# Fitting an antibody to a bacterial acylphosphatase

The site on this bacterial acylphosphatase posed a mixed chemical problem. An exposed tryptophan lay among positive and negative side chains, beside a helix and loops with accessible backbone. Covering such a surface means burying its nonpolar parts while finding partners for polar groups that lose their water.

Target sequence: MQRCFVRVSGKVQGVWYRASAKARAQELGLTGYVKNLEDGQVALVLQGAEPAVAQMLDWCAQGPEQAKVDRVFVDDDWGDEIFLDFSVED

Starting antibody Fv: VH: QVQLVQSGAEVKKPGASVKVSCKASGYTSIYEEMNWMRQAPGQGLEWMGWIYLEDGEATYADKFQGRVTFTLDTSISTAYMELSRLRSDDTAVYYCARLDDTGEIPREYWGQGTLVTVSS VL: DVVMTQSPLSLPVTLGQPASISCRSSQSPADPPGVTLLHWYLQKPGQSPQLLIYLVSNRASGVPDRFSGSGSGTDFTLKISRVEAEDVGVYYCMQINQTPFTFGQGTKLEIK

Predicted structure:
């Protein structure tokens, strides 16, 4: 069980990044969330099997077709919350 | 509430240029695109391109590359579309639109449209 | 460019009857492994287009549940279970996966 907090910078809002991230995370069996930040970044929490998290992080660096990802920042997430699904948050 | 209000109808001669404005109110994010579409009378919709509001970088559909320019005046929350070397087949209603991408419950906003008539 | 082909282009319907509109794309508007970037719009007479269905099958805010979307690959369908007078207008499918973003030709729904 791996859990991480992710921030993605670049042209990543307005390009369906959150909807695409949800679809990919669900395909990989991950739980957590994705949301837009007020500074133009996208934040994710990823919870699941280590290989699935690694694949999701690879996807986060590419994003959907119209996204232009500059950087992906990954931090450990020390929170105790267990996620049962993967959601888009506002 | 977000509202997009466009400039009024224009009549132009072939070879002229037209500049359509799109003023946003209630708009709070610059990390999104303003899209431009057009619709000839009795015809379908055509995407012309978009401009990213934060940095003013524009993407144009190939058909319009070289004739259309998108610009911003952020001080008055207004986007502009300028189409040059007008032809009669440029007669259309031109729309600006914010195509919301929230993924859960998107809220799209379209301007009311601007009729541009090109006639000799 | 991705060509979007709608059928029928004209759709006269009796009030209260079902309606179905087909949209076919020349290549899939799916952003693998993610979502299918295919929307449906309604343009009522004299109005700007409004989002009806997003990402193939999700109803936009305020859209009645008599509207539904489905499809996969390159074939997509919009259905209205019982047509009402306010449904009159032109329906467009749109792909937003690849630039230029492209619309179908439109399907004009009219009441017989």
């Amino acid at each position: 069980m791996q859990r991480c907090f992710v921030r993605v910078s670049g042209k990543v809002q307005g390009v369906w990044y959150r909807a695409s991230a949800k679809a990919r995370a669900q395909e990989l069996g991950l739980t957590g969330y994705v949301k837009n930040l007020e500074d133009g970044q996208v934040a994710l929490v990823l919870q699941g099997a280590e290989p699935a998290v690694a694949q999701m992080l690879d996807w986060c660096a590419q994003g959907p077709e119209q996204a232009k990802v500059d950087r992906v920042f990954v931090d450990d997430d020390w929170g105790d919350e267990i996620f049962l699904d993967f959601s888009v948050e506002d | 509430q977000v509202q997009l209000v466009q400039s009024g109808a224009e009549v132009k001669k072939p070879g002229a240029s037209v500049k359509v404005s799109c003023k946003a109110s209630g708009y709070t994010s610059i990390y999104e695109e303003m899209n431009w579409m057009r619709q000839a009378p009795g015809q379908g919709l055509e995407w012309m391109g978009w401009i990213y509001l934060e940095d003013g970088e524009a993407t144009y559909a190939d058909k319009f590359q070289g004739r259309v320019t998108f610009t911003l005046d952020t001080s008055i929350s207004t986007a502009y579309m300028e189409l040059s070397r007008l032809r009669s087949d440029d007669t259309a209603v031109y729309y600006c639109a914010r195509l919301d991408d929230t993924g859960e419950i998107p809220r799209e906003y379209w301007g009311q449209g601007t009729l541009v008539t090109v006639s000799s | 460019d991705v060509v979007m082909t709608q059928s029928p282009l004209s759709l006269p319907v009796t009030l209260g009857q079902p309606a179905s509109i087909s949209c076919r794309s020349s290549q899939s508007p799916a952003d693998p492994p993610g979502v299918t970037l295919l929307h449906w719009y309604l343009q009522k007479p004299g109005q700007s287009p409004q989002l009806l269905i997003y990402l193939v099958s999700n109803r936009a805010s305020g859209v009645p549940d008599r509207f539904s979307g489905s499809g996969s690959g390159t074939d997509f369908t919009l259905k209205i279970s019982r047509v009402e007078a306010e449904d009159v207008g032109v329906y467009y499918c749109m792909q937003i996966n690849q630039t230029p973003f492209t619309f179908g030709q439109g399907t004009k729904l009219e009441i017989k």

All structures and binding changes here were predicted by computation, not observed in experiments. Numbering runs sequentially along each chain. Antibody residues are labelled heavy or light, and the rest belong to the target. Each trial was compared with the working design, the best variant up to that point.

## Heavy CDR3 and its neighbouring loops

Trial 1 put serine in place of heavy Thr102, which grazed the target's Arg18 and Val88. Predicted affinity was about maintained, and the working design kept threonine. Serine also brushed Trp16 and Ala19, but all its contacts were marginal, suggesting that threonine's methyl group mattered little.

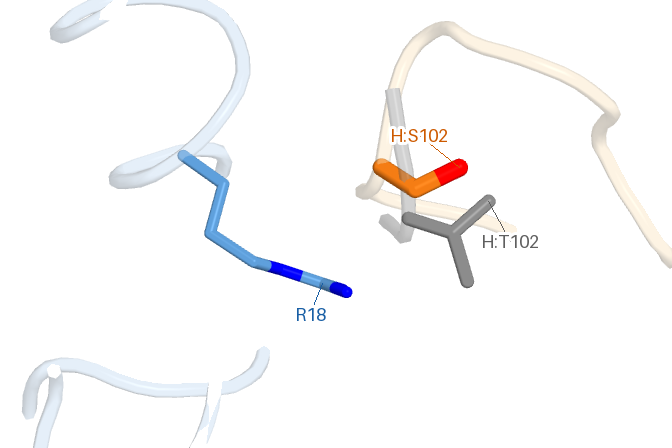
Serine (orange, new) in place of heavy Thr102 (gray, old), with the target's Arg18 in blue. Here and below, any dashes link polar atoms that lie close in one sampled model; the text follows the consensus of the predictions, so the two can differ.

Trial 2 placed phenylalanine at light Leu55, which rested against Trp16. With this mutation, the antibody was predicted to hold the target more firmly, and it became the working design. The ring reached Trp16, Ala19 and Ser20, and the pose shifted. Heavy Glu33 gained contacts with Val15 and Gln66, while heavy Asp101 lost those with Val15 and Trp16. Broader packing probably helped.

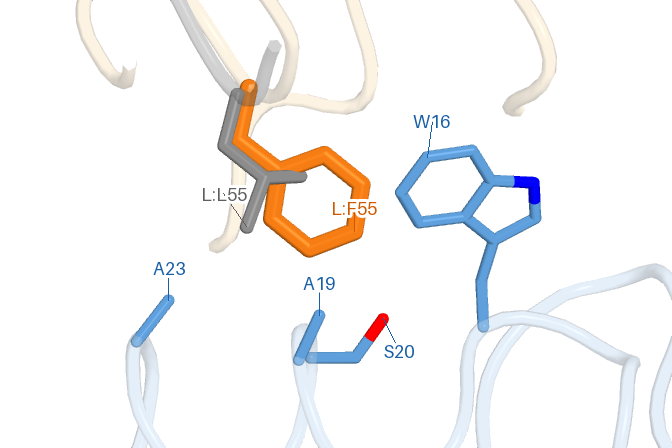
Phenylalanine in place of light Leu55 near target Trp16, Ala19 and Ser20, with the old binder laid onto the new pose.

Trial 3 put methionine in place of heavy Glu104, which sat near the similarly charged Asp90. Computed binding was far weaker than the working design's, and no reliable pose emerged. Removing a repulsion would ordinarily help, so the contacts did not explain this.

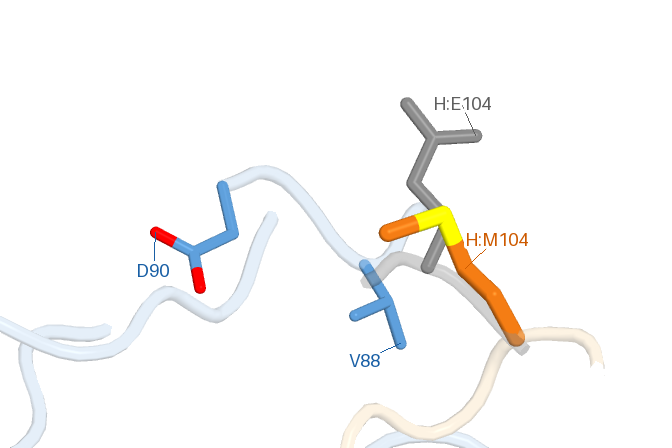
Methionine in place of heavy Glu104, with target Val88 and Asp90.

Trial 4 tested threonine in place of heavy Leu99, which lay against Gly14 and Trp16. The variant showed a predicted loss in affinity. Threonine kept only the Trp16 contact, and heavy Glu33 slipped off Val15. A polar side chain that branches near the backbone may have fitted this spot poorly.

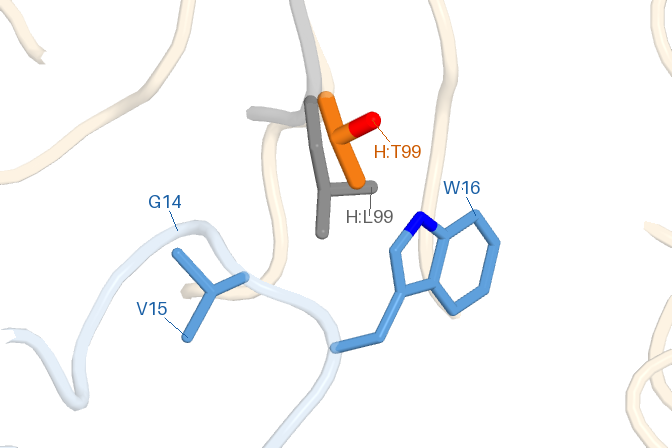
Threonine in place of heavy Leu99, with target Gly14, Val15 and Trp16.

Trial 5 combined tryptophan in place of heavy Tyr31 with tyrosine in place of heavy Asp101. Heavy Tyr31 had covered Gln13, Asp39 and Gly40. The aspartate had formed a salt bridge with Arg18 and hydrogen bonds to Asn36 and the Gly14 backbone. The variant was expected to fall far short of the working design, and could not be placed with confidence. Losing the aspartate's network was a plausible cause, though the bulkier tryptophan could also have contributed.

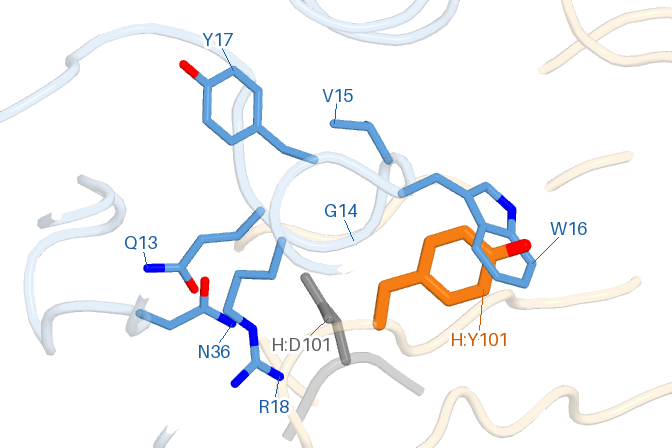
Tyrosine in place of heavy Asp101, laid onto the earlier pose near target Gly14, Arg18 and Asn36.

## The light loops and heavy CDR2

Trial 6 put asparagine in place of light Gly34, which only skimmed Arg24 and Glu27. The predicted effect on binding was negative, despite new hydrogen bonds to Trp59 and the Gly63 backbone. The contacts left this unexplained, although the loop may have needed glycine's flexibility.

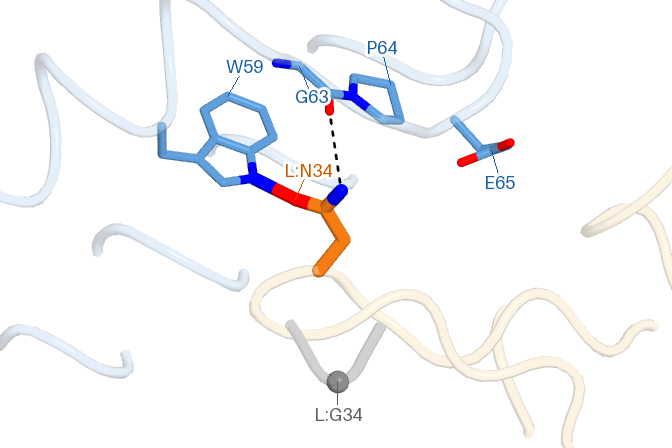
Asparagine in place of light Gly34 near target Trp59 and Gly63, with the old binder laid onto the new pose.

Trial 7 tried proline in place of heavy Tyr52, which leaned on Lys11 and Val15 and hydrogen-bonded to the Gln13 backbone. Predicted affinity decreased sharply, leaving no dependable pose. Proline lacks both the aromatic ring and the hydroxyl, and it may also have distorted the loop.

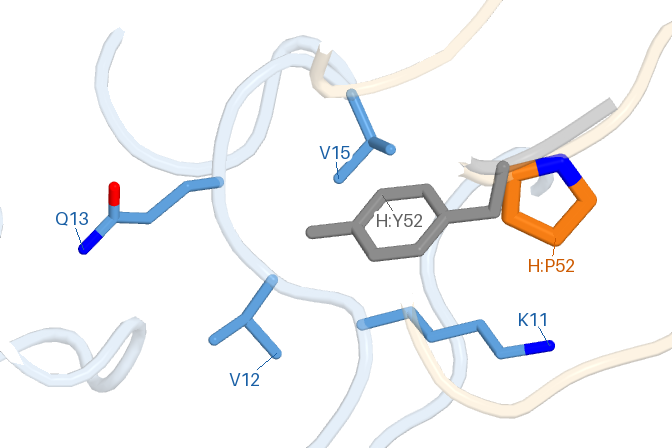
Proline in place of heavy Tyr52, laid onto the earlier pose near target Lys11, Gln13 and Val15.

Trial 8 put serine in place of light Phe55 and arginine in place of light Ile96. Both original residues touched Trp16, and the phenylalanine also met Ala19 and Ser20. The modelled antibody held the target far less firmly, and its position was uncertain. Polar and charged groups probably made poor neighbours for the tryptophan here, but neither mutation was tested alone.

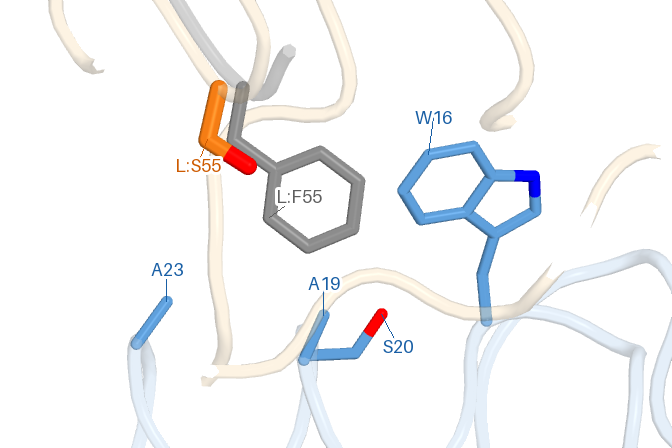
Serine in place of light Phe55, laid onto the earlier pose near target Trp16, Ala19 and Ser20.

## Heavy CDR1 and CDR3

Trial 9 paired aspartate in place of heavy Tyr31, which covered Gln13, Asp39 and Gly40, with glycine in place of heavy Leu99, which met Gly14 and Trp16. Computed binding was on par with the working design's, and neither mutation was kept. Both positions lost most or all of their packing. However, heavy Asn35 and heavy Tyr52 gained hydrogen bonds to Gln66, and heavy Glu57 paired with Lys68, perhaps offsetting the losses. Leucine was apparently dispensable in this combination.

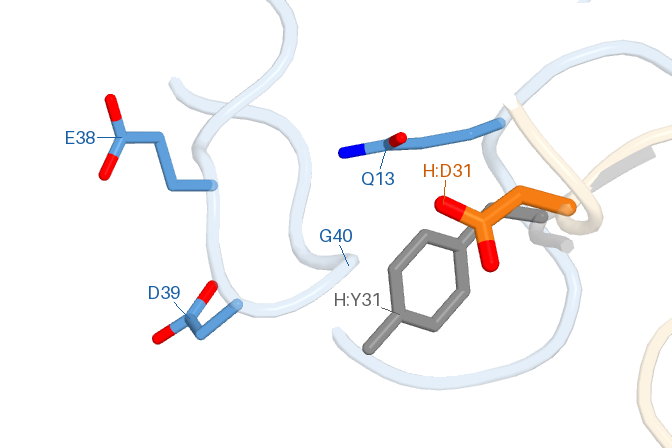
Aspartate in place of heavy Tyr31, with target Gln13, Asp39 and Gly40.

Trial 10 put aspartate in place of heavy Glu104, the neighbour of Asp90. The variant showed roughly equal predicted affinity, so glutamate stayed. The shorter acid rested against Val88. Set beside the methionine result, this suggested that charge or polarity mattered more here than length.

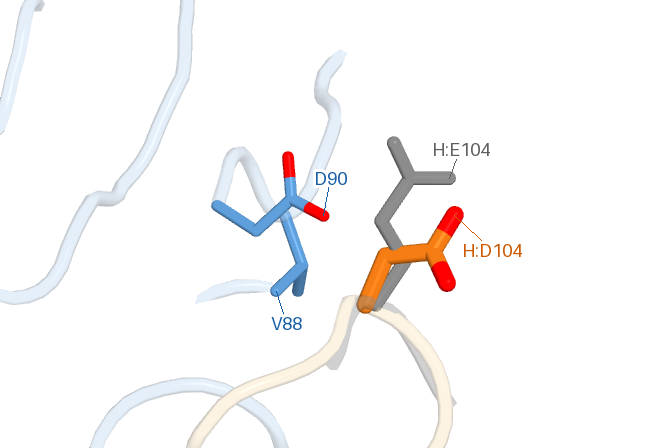
Aspartate in place of heavy Glu104, with target Val88 and Asp90.

Trial 11 put threonine in place of heavy Glu32, which grazed Gln13 and Gly14, and tyrosine in place of heavy Gly103, whose backbone hydrogen-bonded to Arg18. The variant was expected to bind far worse than the working design. Both new residues made only glancing contact, the Arg18 bond disappeared, and heavy Glu33 lost Val15 and Gln66. A large ring may have reshaped heavy CDR3, though the mutations' effects could not be separated.

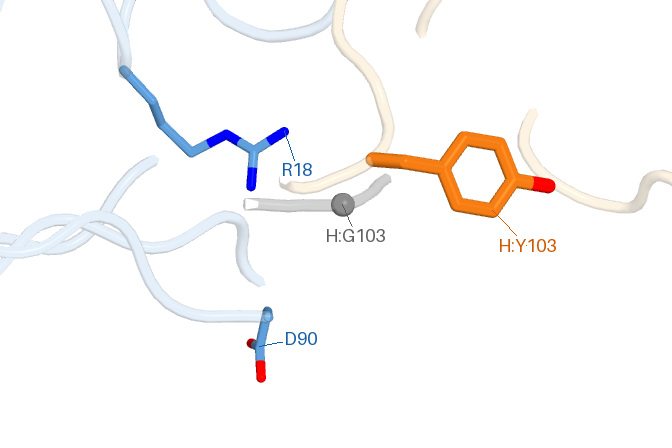
Tyrosine in place of heavy Gly103, with target Arg18 and Asp90.

## The light chain along the helix

Trial 12 tested proline in place of light Val35 and histidine in place of light Leu37. The valine lay along Ser20, Ala23 and Arg24, while the leucine just reached Ser20. The computed effect on binding was negative. In a shifted pose, proline met Ala19, histidine met Trp16, and heavy Glu33 left Val15 and Gln66. The new contacts probably did not repay the packing lost there and along the helix.

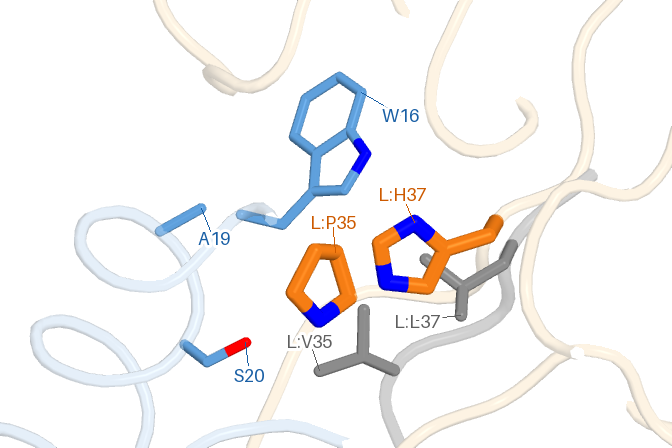
Proline and histidine in place of light Val35 and light Leu37 near target Trp16, Ala19 and Ser20, with the old binder laid onto the new pose.

Trial 13 put tyrosine in place of light Leu37, at the edge of Ser20, and leucine in place of light Phe55, which touched Trp16, Ala19 and Ser20. Predicted affinity increased, and both mutations entered the working design. Tyrosine spanned Ser20 and Pro64, while the leucine and light Tyr54 met Ala19. Because light Leu55 was restored, this variant differed from the start only by light Tyr37. Its advantage therefore came from the tyrosine, probably through bridging the helix and the adjacent loop.

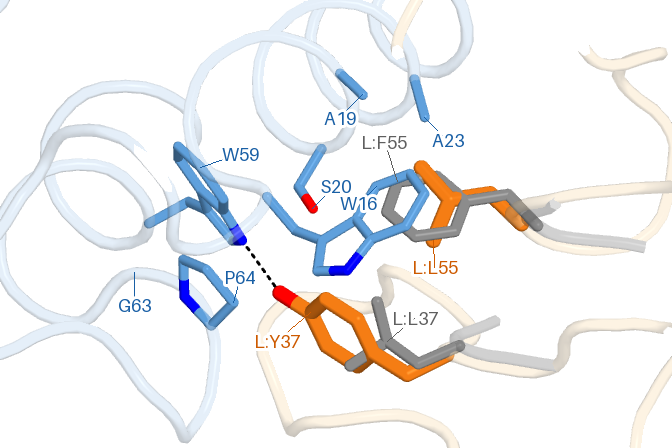
Tyrosine in place of light Leu37 and leucine in place of light Phe55, with target Trp16, Ala19, Ser20 and Pro64.

## The heavy chain beside Gln13 and Trp16

Trial 14 put glycine in place of heavy Glu32, which lightly brushed Gln13 and Gly14. The antibody was predicted to hold the target far more firmly, and the mutation was carried forward. Glycine's backbone hydrogen-bonded to that of Gln13, while heavy Trp50 gained Glu65 and heavy Tyr52 gained Gln66. Removing the side chain probably let the backbones approach in a way that neither glutamate nor threonine had allowed.

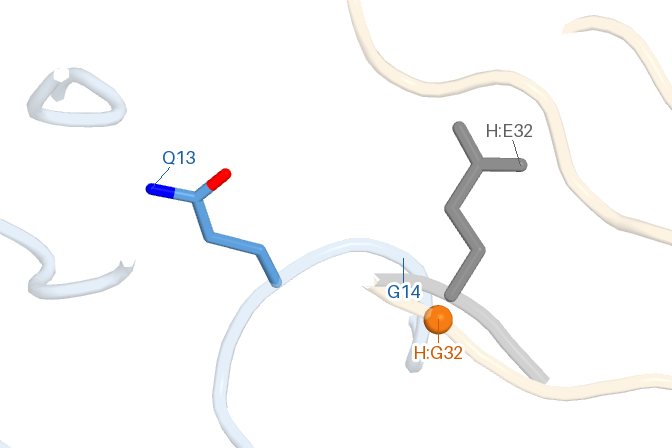
Glycine in place of heavy Glu32, with target Gln13 and Gly14.

Trial 15 combined valine in place of heavy Glu33, which lay against Val15 and Gln66, with glutamine in place of heavy Pro106, which touched Trp16. Computed binding was stronger, and this became the working design. Valine made only faint contacts, and glutamine stayed on Trp16. Heavy Glu108 joined it there, and heavy Asn35 hydrogen-bonded to Gln66, although heavy Trp50, heavy Tyr52 and light Tyr37 gave up some contact. The benefit may have been indirect and could not be assigned to either mutation.

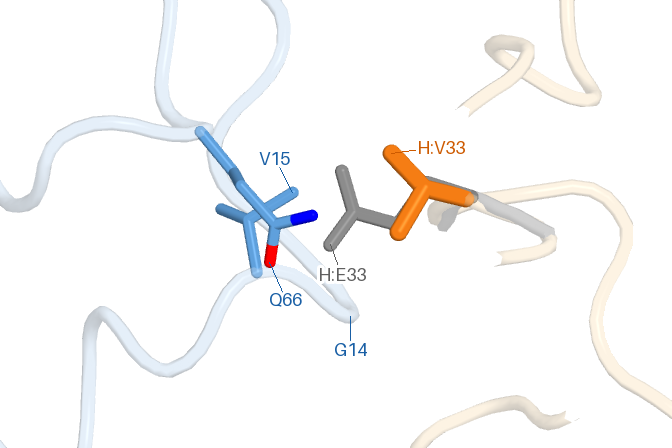
Valine in place of heavy Glu33, with target Gly14, Val15 and Gln66.

## The whole interface

The best design carried heavy Gly32, heavy Val33, heavy Gln106 and light Tyr37. It was predicted to bind far better than the start, with a confidently modelled interface.

Its sequence: VH: QVQLVQSGAEVKKPGASVKVSCKASGYTSIYGVMNWMRQAPGQGLEWMGWIYLEDGEATYADKFQGRVTFTLDTSISTAYMELSRLRSDDTAVYYCARLDDTGEIQREYWGQGTLVTVSS VL: DVVMTQSPLSLPVTLGQPASISCRSSQSPADPPGVTYLHWYLQKPGQSPQLLIYLVSNRASGVPDRFSGSGSGTDFTLKISRVEAEDVGVYYCMQINQTPFTFGQGTKLEIK

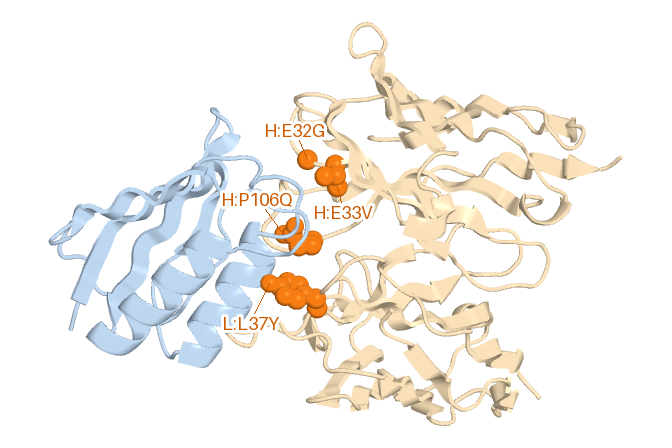
The final complex, with the target pale blue, the antibody pale orange and side chains that differ from the start as orange spheres.

The predictions favored enclosing the target's Trp16 with heavy Leu99, light Ile96 and their neighbours. Along the helix, they favored a compact hydrophobic residue at light 35 and added aromatic surface, with tyrosine at light 37 outranking phenylalanine at light 55.

On the polar side, they favored glycine at heavy 32 for backbone pairing with Gln13, aspartate at heavy 101 facing Arg18 and Asn36, and tyrosine at heavy 52 between Lys11 and Gln66. Acids at heavy 55 and 57 paired with target lysines but were never varied, and either acid suited heavy 104.

The predictions argued against proline at heavy 52, threonine at heavy 99, methionine at heavy 104 and asparagine at light 34. Paired mutations also cautioned, less certainly, against large rings at heavy 101 or 103, and against serine at light 55 together with arginine at light 96.